Review of an antibody Fv against the N-terminal domain of an argininosuccinate synthase-like protein

The target is the N-terminal domain of an argininosuccinate synthase-like protein from Eumetazoa, and the site asks two things of a binder at once. Its strands present aliphatic side chains that favor greasy partners, while lysines, an arginine and a few acids sit close by and favor charge or hydrogen bonding. A side chain that suits one neighbor can therefore offend the next. The structures and the verdicts in this review are alike computed, not measured, so whether any of these designs really binds is unknown.

Target sequence: MAEPPCKKPNKDGEPQIVVLAYSGGLDTSCILLWLIEQGYDVIAYTADVGQDDDFEEIRTKALKVGAKKVIHSSEVAQST

Starting binder, an antibody Fv given as VH and VL: VH: QVQLQQPGAELVKPGASVKLSCKASGYTFTNAFMHWVKQRPGHGLEWIGEIFPLFNYINYNEKIQKKATLTADKSSSTAFMQLSSLTSEDSAVYYCAREYVSEGNSVWGAGTTVTVSS VL: DILLTQSPAILSVSPGERVSFSCRASQSVEGYLHWYQQRTNGSPRLLIKYATELHSGIPSRFSGSGSGTDFTLSINSVESEDIANYYCQQTFSSRPTFGSGTKLEIK

A model of the two together, with the target as the first chain:
Amino acid sequence: MAEPPCKKPNKDGEPQIVVLAYSGGLDTSCILLWLIEQGYDVIAYTADVGQDDDFEEIRTKALKVGAKKVIHSSEVAQST
Amino acid sequence: QVQLQQPGAELVKPGASVKLSCKASGYTFTNAFMHWVKQRPGHGLEWIGEIFPLFNYINYNEKIQKKATLTADKSSSTAFMQLSSLTSEDSAVYYCAREYVSEGNSVWGAGTTVTVSS
Amino acid sequence: DILLTQSPAILSVSPGERVSFSCRASQSVEGYLHWYQQRTNGSPRLLIKYATELHSGIPSRFSGSGSGTDFTLSINSVESEDIANYYCQQTFSSRPTFGSGTKLEIK
């Protein structure tokens, strides 16, 4: 896991958070790493759009690249 | 400083509902996750769910029977958990806990003791 | 669910001794393992985050180690204020789970 850059507070003095739609693919993994390098705290959002993907594996990828938190819509849709 | 204020106790009858509050102060309420945790003697700590108020993301523990409904009121910086159809098994202490993105559950409320009795 | 097994259930030691708490996960949680202290009638208090990181304001006598499936919380010189239950928690999966806890007693 790459160490994130030093973060600058926004005008309210709080860390900047970005929510990234994350598929576990190369393109979104590169975007995730780039946002981390820009100093953002990244929350990776994985959506269940009918794909046959293993969402726990996608979650694991996001965390390994450096996402601070992973959220997943299929858990909300299934349980509520 | 960051604080989570919970009422100390709730006494309710079987079959009723109760709405537990968790009033946050000292941080930007919408920018952190609020977790709810149940503690019964002999059962340890049980994660109920989380809410991210900024865009109303809610994630419930799917391995337990759904009793809880999580909401948040941004204007009062207050998270709520409504527990429905209460039985004696719902008697427990219920904590709210804040997770800022990289810190784990770093701030906890004092907990609300819910007693379900006839 | 990822099961967290804490052993032993009770640790009994004298003041000033070093103690270690064990937490074993049923599958790898990598470094997403956290430690909490809960005193009698108190709420949980975060001690160690991400296996090894001391949380702000926690005394330096507390430390954490491990990764994957085997984790240890240590107190290098136990003080009477450390009487409490200690819980591990994993946040690697989308459904966090807690260990059953270890009670620390001071002789």

Binder residues carry the prefix H: or L: and are numbered sequentially along each chain, not by an antibody scheme; residues without a prefix belong to the target. In the starting model, the heavy chain covers the strands. H:F33, H:F52, H:F55 and H:Y57 lie over I43, V19, I71 and V76, H:E50 and H:E99 form salt bridges with K69, and the CDR-H3 residues H:Y100, H:V101 and H:S102 reach P15, I17, D41 and K68. The light chain holds the helical side: L:E30 pairs with K64, L:Y32 and L:F92 meet L63, and L:T91, L:F92 and L:S93 hydrogen-bond to R59 through their backbones. This design is the first parent.

Trial 1 tests H:H35Y + H:E50K + H:F55V. With these mutations, the association of the binder with the target is predicted to deteriorate sharply, and the parent stays. In the parent, H:H35 in CDR-H1 only grazes K69, H:E50 in CDR-H2 forms a salt bridge with K69, and H:F55 in CDR-H2 lies against V19 and I71. The variant's modelled pose is too uncertain to read new contacts. H:E50K sets a positive charge where a negative one met a lysine, a likely contributor, but the three mutations are not separated here.

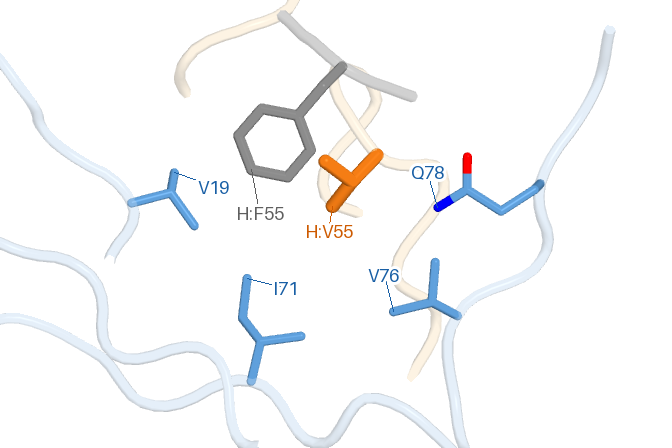
Close-up of H:F55V with target residues V19, I71, V76 and Q78; the old side chain is gray, the new one orange and the target's residues blue. Each close-up shows one of several predicted models, with close polar atoms joined by dashes; the text follows the consensus of the predictions, so the two can differ.

Trial 2 tests H:I58M + H:E99W + H:S102E. Against the target, this variant is predicted to perform far worse than the parent, which is kept. H:I58 in CDR-H2 has no steady target contact to lose. In CDR-H3, H:E99 both touches K69 and forms a salt bridge with it, and H:S102 rests on K68. No trustworthy pose shows what replaces them. Tryptophan cannot supply the negative charge of H:E99, which may be part of the cost, though the trial cannot assign it.

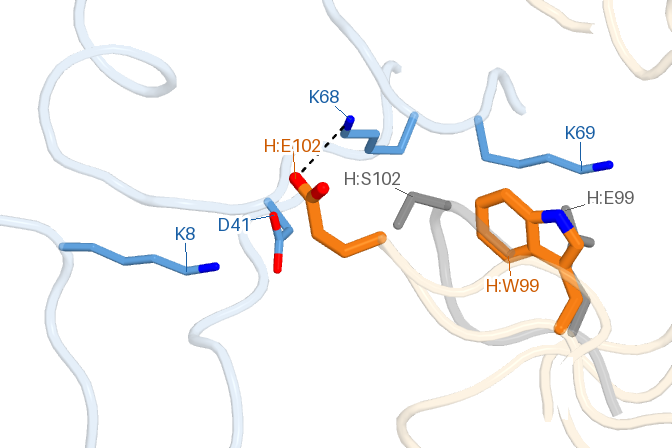
Close-up of H:S102E and H:E99W with target residues K8, D41, K68 and K69.

Trial 3 tests H:F33L alone. The mutation is predicted to make the binder bind the target worse, and the parent stays. H:F33 sits in CDR-H1 and covers I71 and the side chain of K69. The leucine's contacts cannot be read with confidence. Leucine is still greasy but is smaller and lacks the aromatic ring, so the likely loss is in how well this patch is covered.

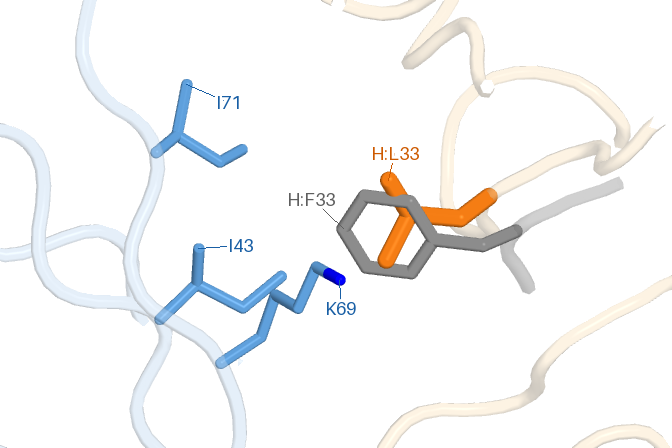
Close-up of H:F33L with target residues I43, K69 and I71.

Trial 4 tests H:N31R + H:Y100V + L:T91Q. Following these mutations, the binder–target complex is predicted to show impaired binding, so the parent is unchanged. H:N31 in CDR-H1 scarcely meets I17, H:Y100 in CDR-H3 lies on P15 and I17, and L:T91 in CDR-L3 hydrogen-bonds to R59 through its backbone. The new contacts are not reliably modelled. Valine is much smaller than tyrosine and may cover P15 and I17 less well, but the arginine or the glutamine could equally matter.

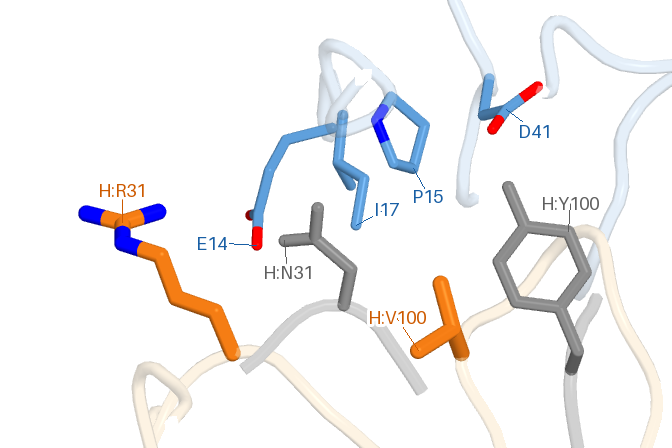
Close-up of H:Y100V and H:N31R with target residues E14, P15, I17 and D41.

Trial 5 tests L:E30D. With this mutation, the association of the binder with the target is predicted to hold at about the same level, and the parent is kept. L:E30 in CDR-L1 touches K64 and forms a salt bridge with it. The shorter aspartate keeps the salt bridge but not the wider contact, while H:Y57 gains a hydrogen bond to E75. The preserved negative charge probably explains why so little changes.

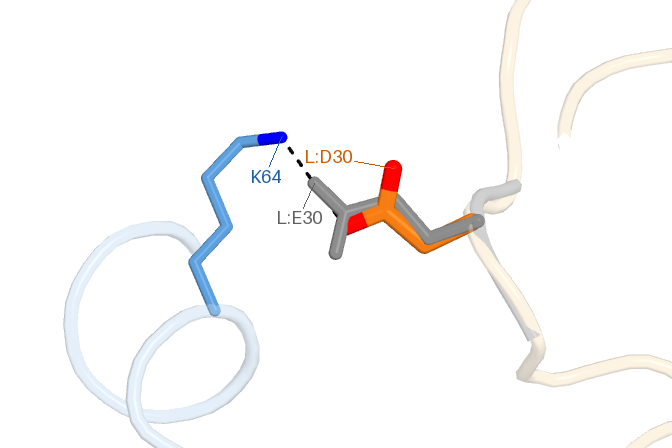
Close-up of L:E30D with target residue K64, the old binder laid onto the new pose.

Trial 6 tests L:Y50S. Against the target, this variant is predicted to perform on par with the parent, which stays in place. L:Y50 in CDR-L2 makes only slight contact with K68, and the serine makes no steady contact. Elsewhere, H:Y100 gains a hydrogen bond to D41 and the side chain of H:S102 gains one to the backbone of K68, while H:E99 loses its packing on K69, H:V101 leaves I17 and the backbone of L:T91 loses R59. A side chain with so little contact probably has little to lose.

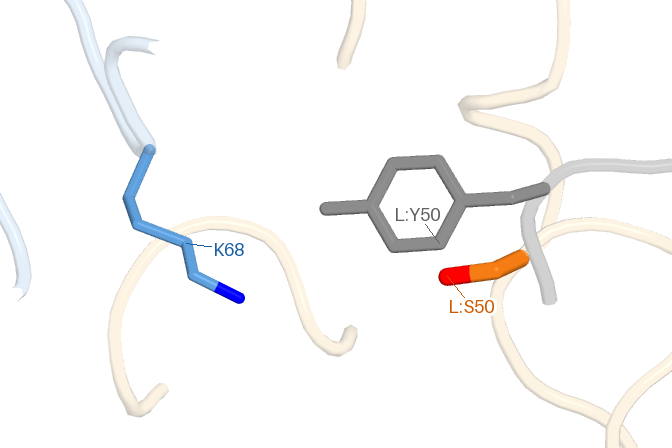
Close-up of L:Y50S with target residue K68.

Trial 7 tests H:F33Y + H:E50R + L:F92Y. Together these mutations are predicted to make the binder bind the target far worse, and the parent is retained. H:F33 covers K69 and I71, and H:E50 forms its salt bridge with K69. L:F92 in CDR-L3 lies against T60 and L63 while its backbone hydrogen-bonds to R59. The new pose is not dependable enough to describe. As with lysine in trial 1, arginine at H:50 puts like charge near K69, a plausible source of harm that remains bundled with two other changes.

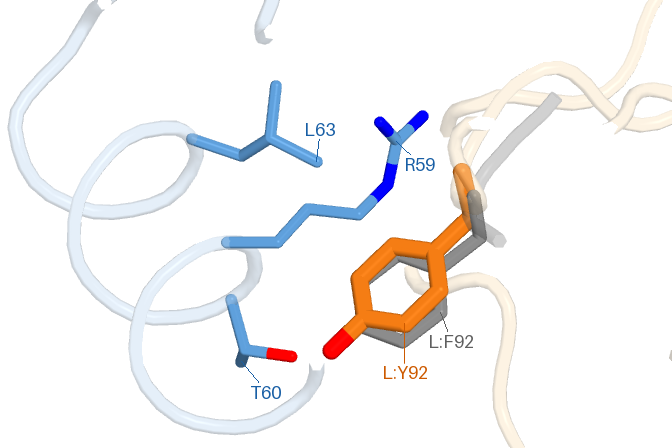
Close-up of L:F92Y with target residues R59, T60 and L63, the variant laid onto the earlier design's pose.

Trial 8 tests H:F55V, one of the mutations from trial 1, now alone. Following it, the complex is predicted to show improved binding, and the H:F55V design becomes the parent. The phenylalanine's contacts with V19 and I71 give way to a valine contact with V76. H:N31 now meets I17 and H:Y100 hydrogen-bonds to D41, but H:E99 loses its packing on K69 and L:E30 loses K64 altogether. These contacts do not clearly explain the gain; a smaller greasy side chain may simply fit better here. The result also suggests that the failure of trial 1 did not come from H:F55V by itself.

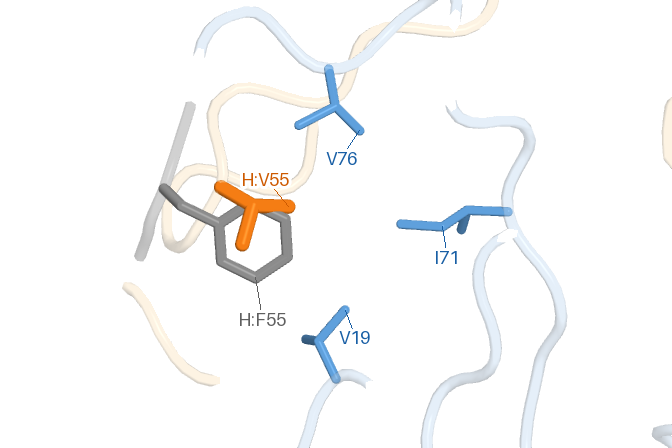
Close-up of H:F55V with target residues V19, I71 and V76.

Trial 9 tests L:Y32I on the new parent. With this mutation, the association is predicted to hold, neither clearly better nor clearly worse, so the parent stays. L:Y32 in CDR-L1 lies against L63, whereas the isoleucine has no steady target contact. The side chain of H:S102 gains a hydrogen bond to the backbone of K68, which may offset the loss.

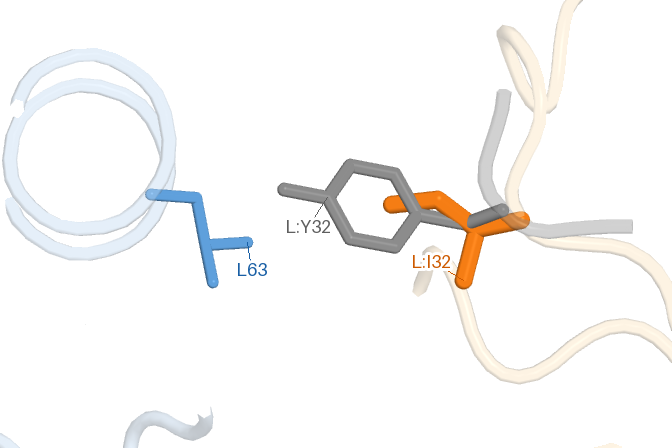
Close-up of L:Y32I with target residue L63.

Trial 10 tests H:F33L + H:N56F + L:F92L. Against the target, this variant is predicted to perform worse than the parent, which is kept. H:F33 now covers I43 as well as K69 and I71, H:N56 in CDR-H2 skims E75, V76 and A77, and the backbone of L:F92 hydrogen-bonds to R59. The replacements cannot be placed confidently. The loss of the aromatic ring at H:33 is a likely contributor, since H:F33L alone also scored worse on the earlier parent, but the other two mutations may add to it.

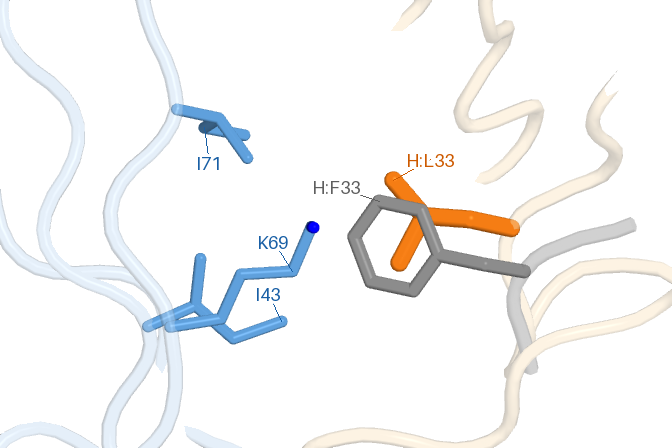
Close-up of H:F33L with target residues I43, K69 and I71.

Trial 11 tests H:N56F alone. The mutation is predicted to make the binder bind the target no differently, and the parent stays. The asparagine's light touch on E75, V76 and A77 becomes no steady contact at all, so the larger aromatic side chain finds no partner. H:V101 picks up K69 while H:S102 loses K68. The position is probably too peripheral to matter much.

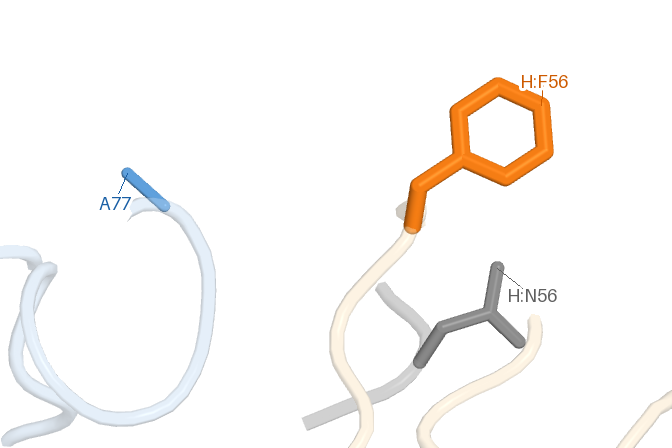
Close-up of H:N56F with target residue A77.

Trial 12 tests H:V101P. Following this mutation, the complex is predicted to show greatly improved binding, and the design with H:F55V + H:V101P becomes the parent. In CDR-H3, the valine touches I17, I43 and K68; the proline touches D41, I43, K68 and K69. H:E99 regains its packing on K69, and H:Y100 reaches N10 with a hydrogen bond and lies on E14, although it gives up its bond to D41. H:N31 loses I17 and H:S102 loses its packing on K68. Proline is stiffer than valine, which may help hold the loop in a useful shape.

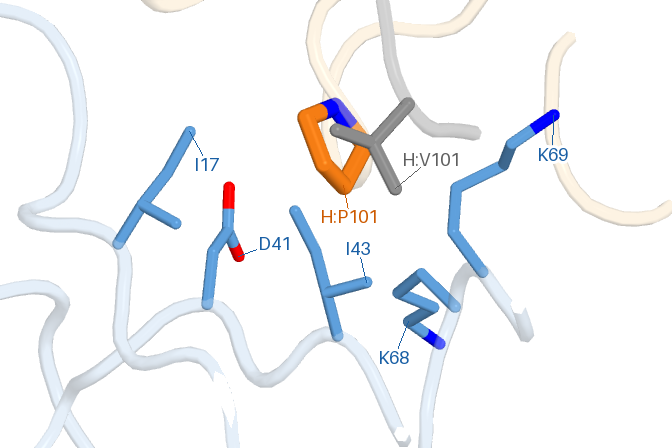
Close-up of H:V101P with target residues I17, D41, I43, K68 and K69.

Trial 13 tests H:S102D. With this mutation, the association of the binder with the target is predicted to deteriorate sharply, and the parent is kept. In the parent, H:S102 hydrogen-bonds to D41 through both its backbone and its side chain. The aspartate instead forms a salt bridge with K68. Contacts from H:T28 to E14, H:N31 to I17 and the backbone of L:S94 to E56 appear, but the salt bridge between H:R98 and E14 goes, as do the contacts of H:Y100 with N10 and E14. A negative charge placed near D41 is a likely penalty that the new salt bridge does not repay.

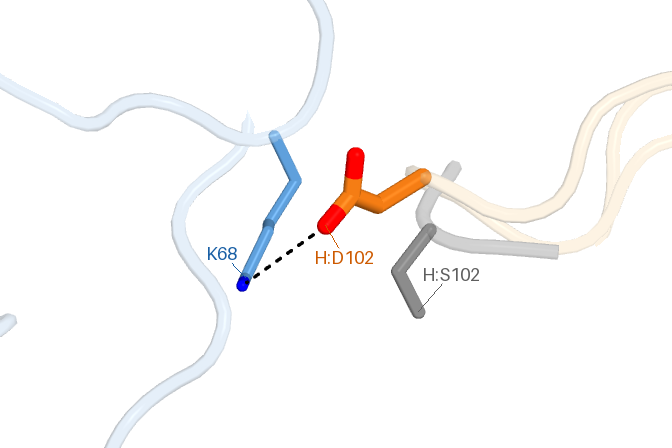
Close-up of H:S102D with target residue K68, the old binder laid onto the new pose.

Trial 14 tests H:Y57H + L:Y32F + L:F92Y. Against the target, this variant is predicted to perform better than the parent, and it takes over as the parent. H:Y57 in CDR-H2 touches I71, E75 and V76; the histidine keeps only I71. L:Y32 gives up its side-chain hydrogen bonds to the backbones of L63 and A67, but the phenylalanine stays on L63 and adds K68. L:Y92 keeps L63 and the backbone hydrogen bond to R59, without T60. H:T28 gains E14, and H:F52 and H:V55 both gain V19, while H:I58 loses E75, H:R98 loses E14 and H:Y100 loses N10. Both light-chain changes keep an aromatic ring near L63, which may preserve that contact, but the gain belongs to the set and not to any one member.

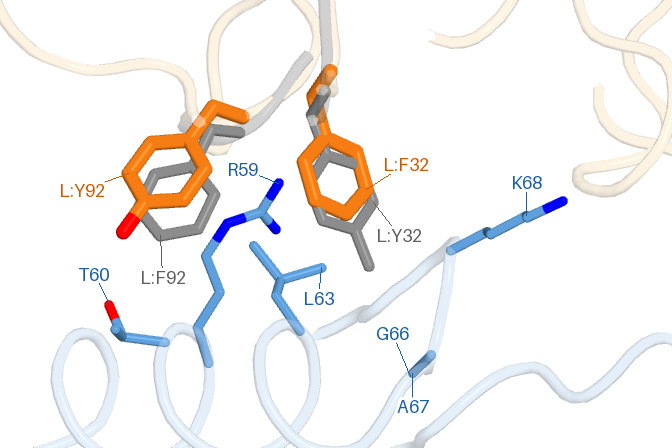
Close-up of L:Y32F and L:F92Y with target residues R59, T60, L63, G66, A67 and K68.

Trial 15 tests H:F33D. This mutation is predicted to make the binder bind the target far worse, so the parent stays. The phenylalanine covers I43, K69 and I71; the aspartate keeps K69, now with a salt bridge, but leaves both isoleucines. The whole pose shifts: H:F52 and H:V55 lose V19 and H:E99 loses its packing on K69, while H:N31 gains I17 and H:S102 gains hydrogen bonds to K68. A charged side chain is a poor match for I43 and I71, which probably outweighs the added salt bridge.

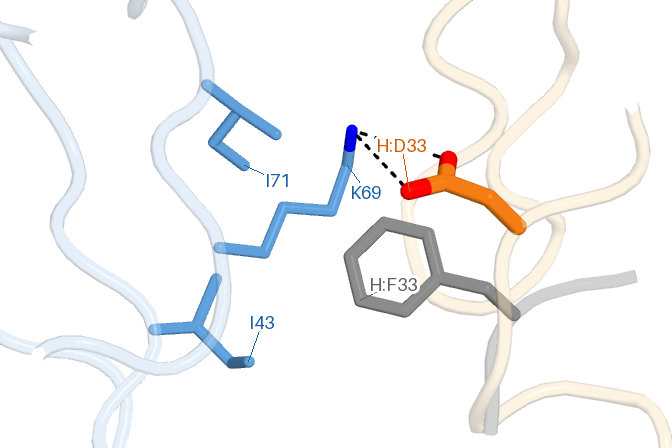
Close-up of H:F33D with target residues I43, K69 and I71.

Trial 16 tests H:Y27D + H:Y100D + L:F32L. Following these mutations, the complex is predicted to show severely impaired binding, and the parent is retained. H:Y27 in CDR-H1 only brushes E14, and its replacement has no steady contact. H:Y100 lies on P15 and I17, which the aspartate abandons. L:F32 covers L63 and K68, while the leucine hardly meets L63. The pose shifts, and H:T28 loses E14, H:F52 loses V19 and H:P101 loses D41. Aspartate lacks the large aromatic surface that tyrosine offers P15 and I17, a likely part of the loss, but the three mutations cannot be untangled.

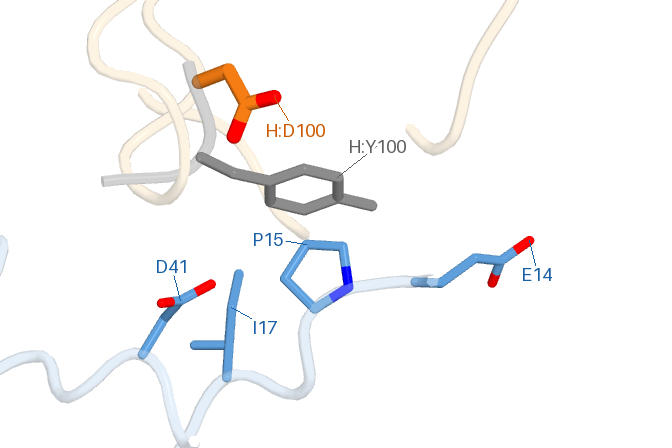
Close-up of H:Y100D with target residues E14, P15, I17 and D41.

The best design overall is the parent that stands after trial 16. It differs from the start by H:F55V + H:Y57H + H:V101P + L:Y32F + L:F92Y, and it is predicted to bind far better than the start.

Final binder, VH and VL: VH: QVQLQQPGAELVKPGASVKLSCKASGYTFTNAFMHWVKQRPGHGLEWIGEIFPLVNHINYNEKIQKKATLTADKSSSTAFMQLSSLTSEDSAVYYCAREYPSEGNSVWGAGTTVTVSS VL: DILLTQSPAILSVSPGERVSFSCRASQSVEGFLHWYQQRTNGSPRLLIKYATELHSGIPSRFSGSGSGTDFTLSINSVESEDIANYYCQQTYSSRPTFGSGTKLEIK

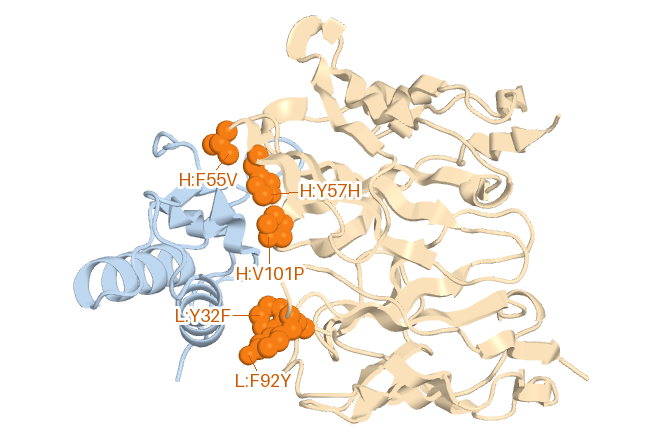
The whole final complex, target pale blue and binder pale orange, with the side chains that differ from the start as orange spheres.

What the predictions favor is a greasy center ringed by well-placed charge. At H:33, keep phenylalanine over I43, K69 and I71: leucine alone is worse and aspartate alone far worse, even with a salt bridge to K69. At H:55, valine is favored over phenylalanine, and at H:101, proline over valine by a wide margin. H:F52 still covers V19 and I43 in the final model, but no trial changes it.

Around K69, the predictions favor acids at H:50 and H:99. Both sets that reverse the charge at H:50 fare far worse, as does the set that removes it at H:99, though none of these mutations is tested alone. K64 likewise suits an acid at L:30, where glutamate and aspartate do about equally well. At H:102, keep the small, neutral serine beside D41; aspartate alone is far worse, despite gaining K68. Tyrosine at H:100 looks worth keeping over P15 and I17, with the caution that valine and aspartate there are tried only among other changes.

On the light chain, L:92 and L:32 carry aromatic side chains at L63 in the final design. Tyrosine at L:92 appears in both a better set and a far worse one, so its own effect is open, and isoleucine at L:32 is tolerated on an earlier parent. R59 is held through the backbones of L:T91, L:Y92 and L:S93, so the shape of that loop probably matters more than those contacts' side chains. L:50 and H:56 tolerate the single changes tried and are unlikely places to find a large gain. Above all, avoid trading the greasy contacts for one more salt bridge: at H:33 and at H:102, a new bond to a lysine does not rescue the predicted binding.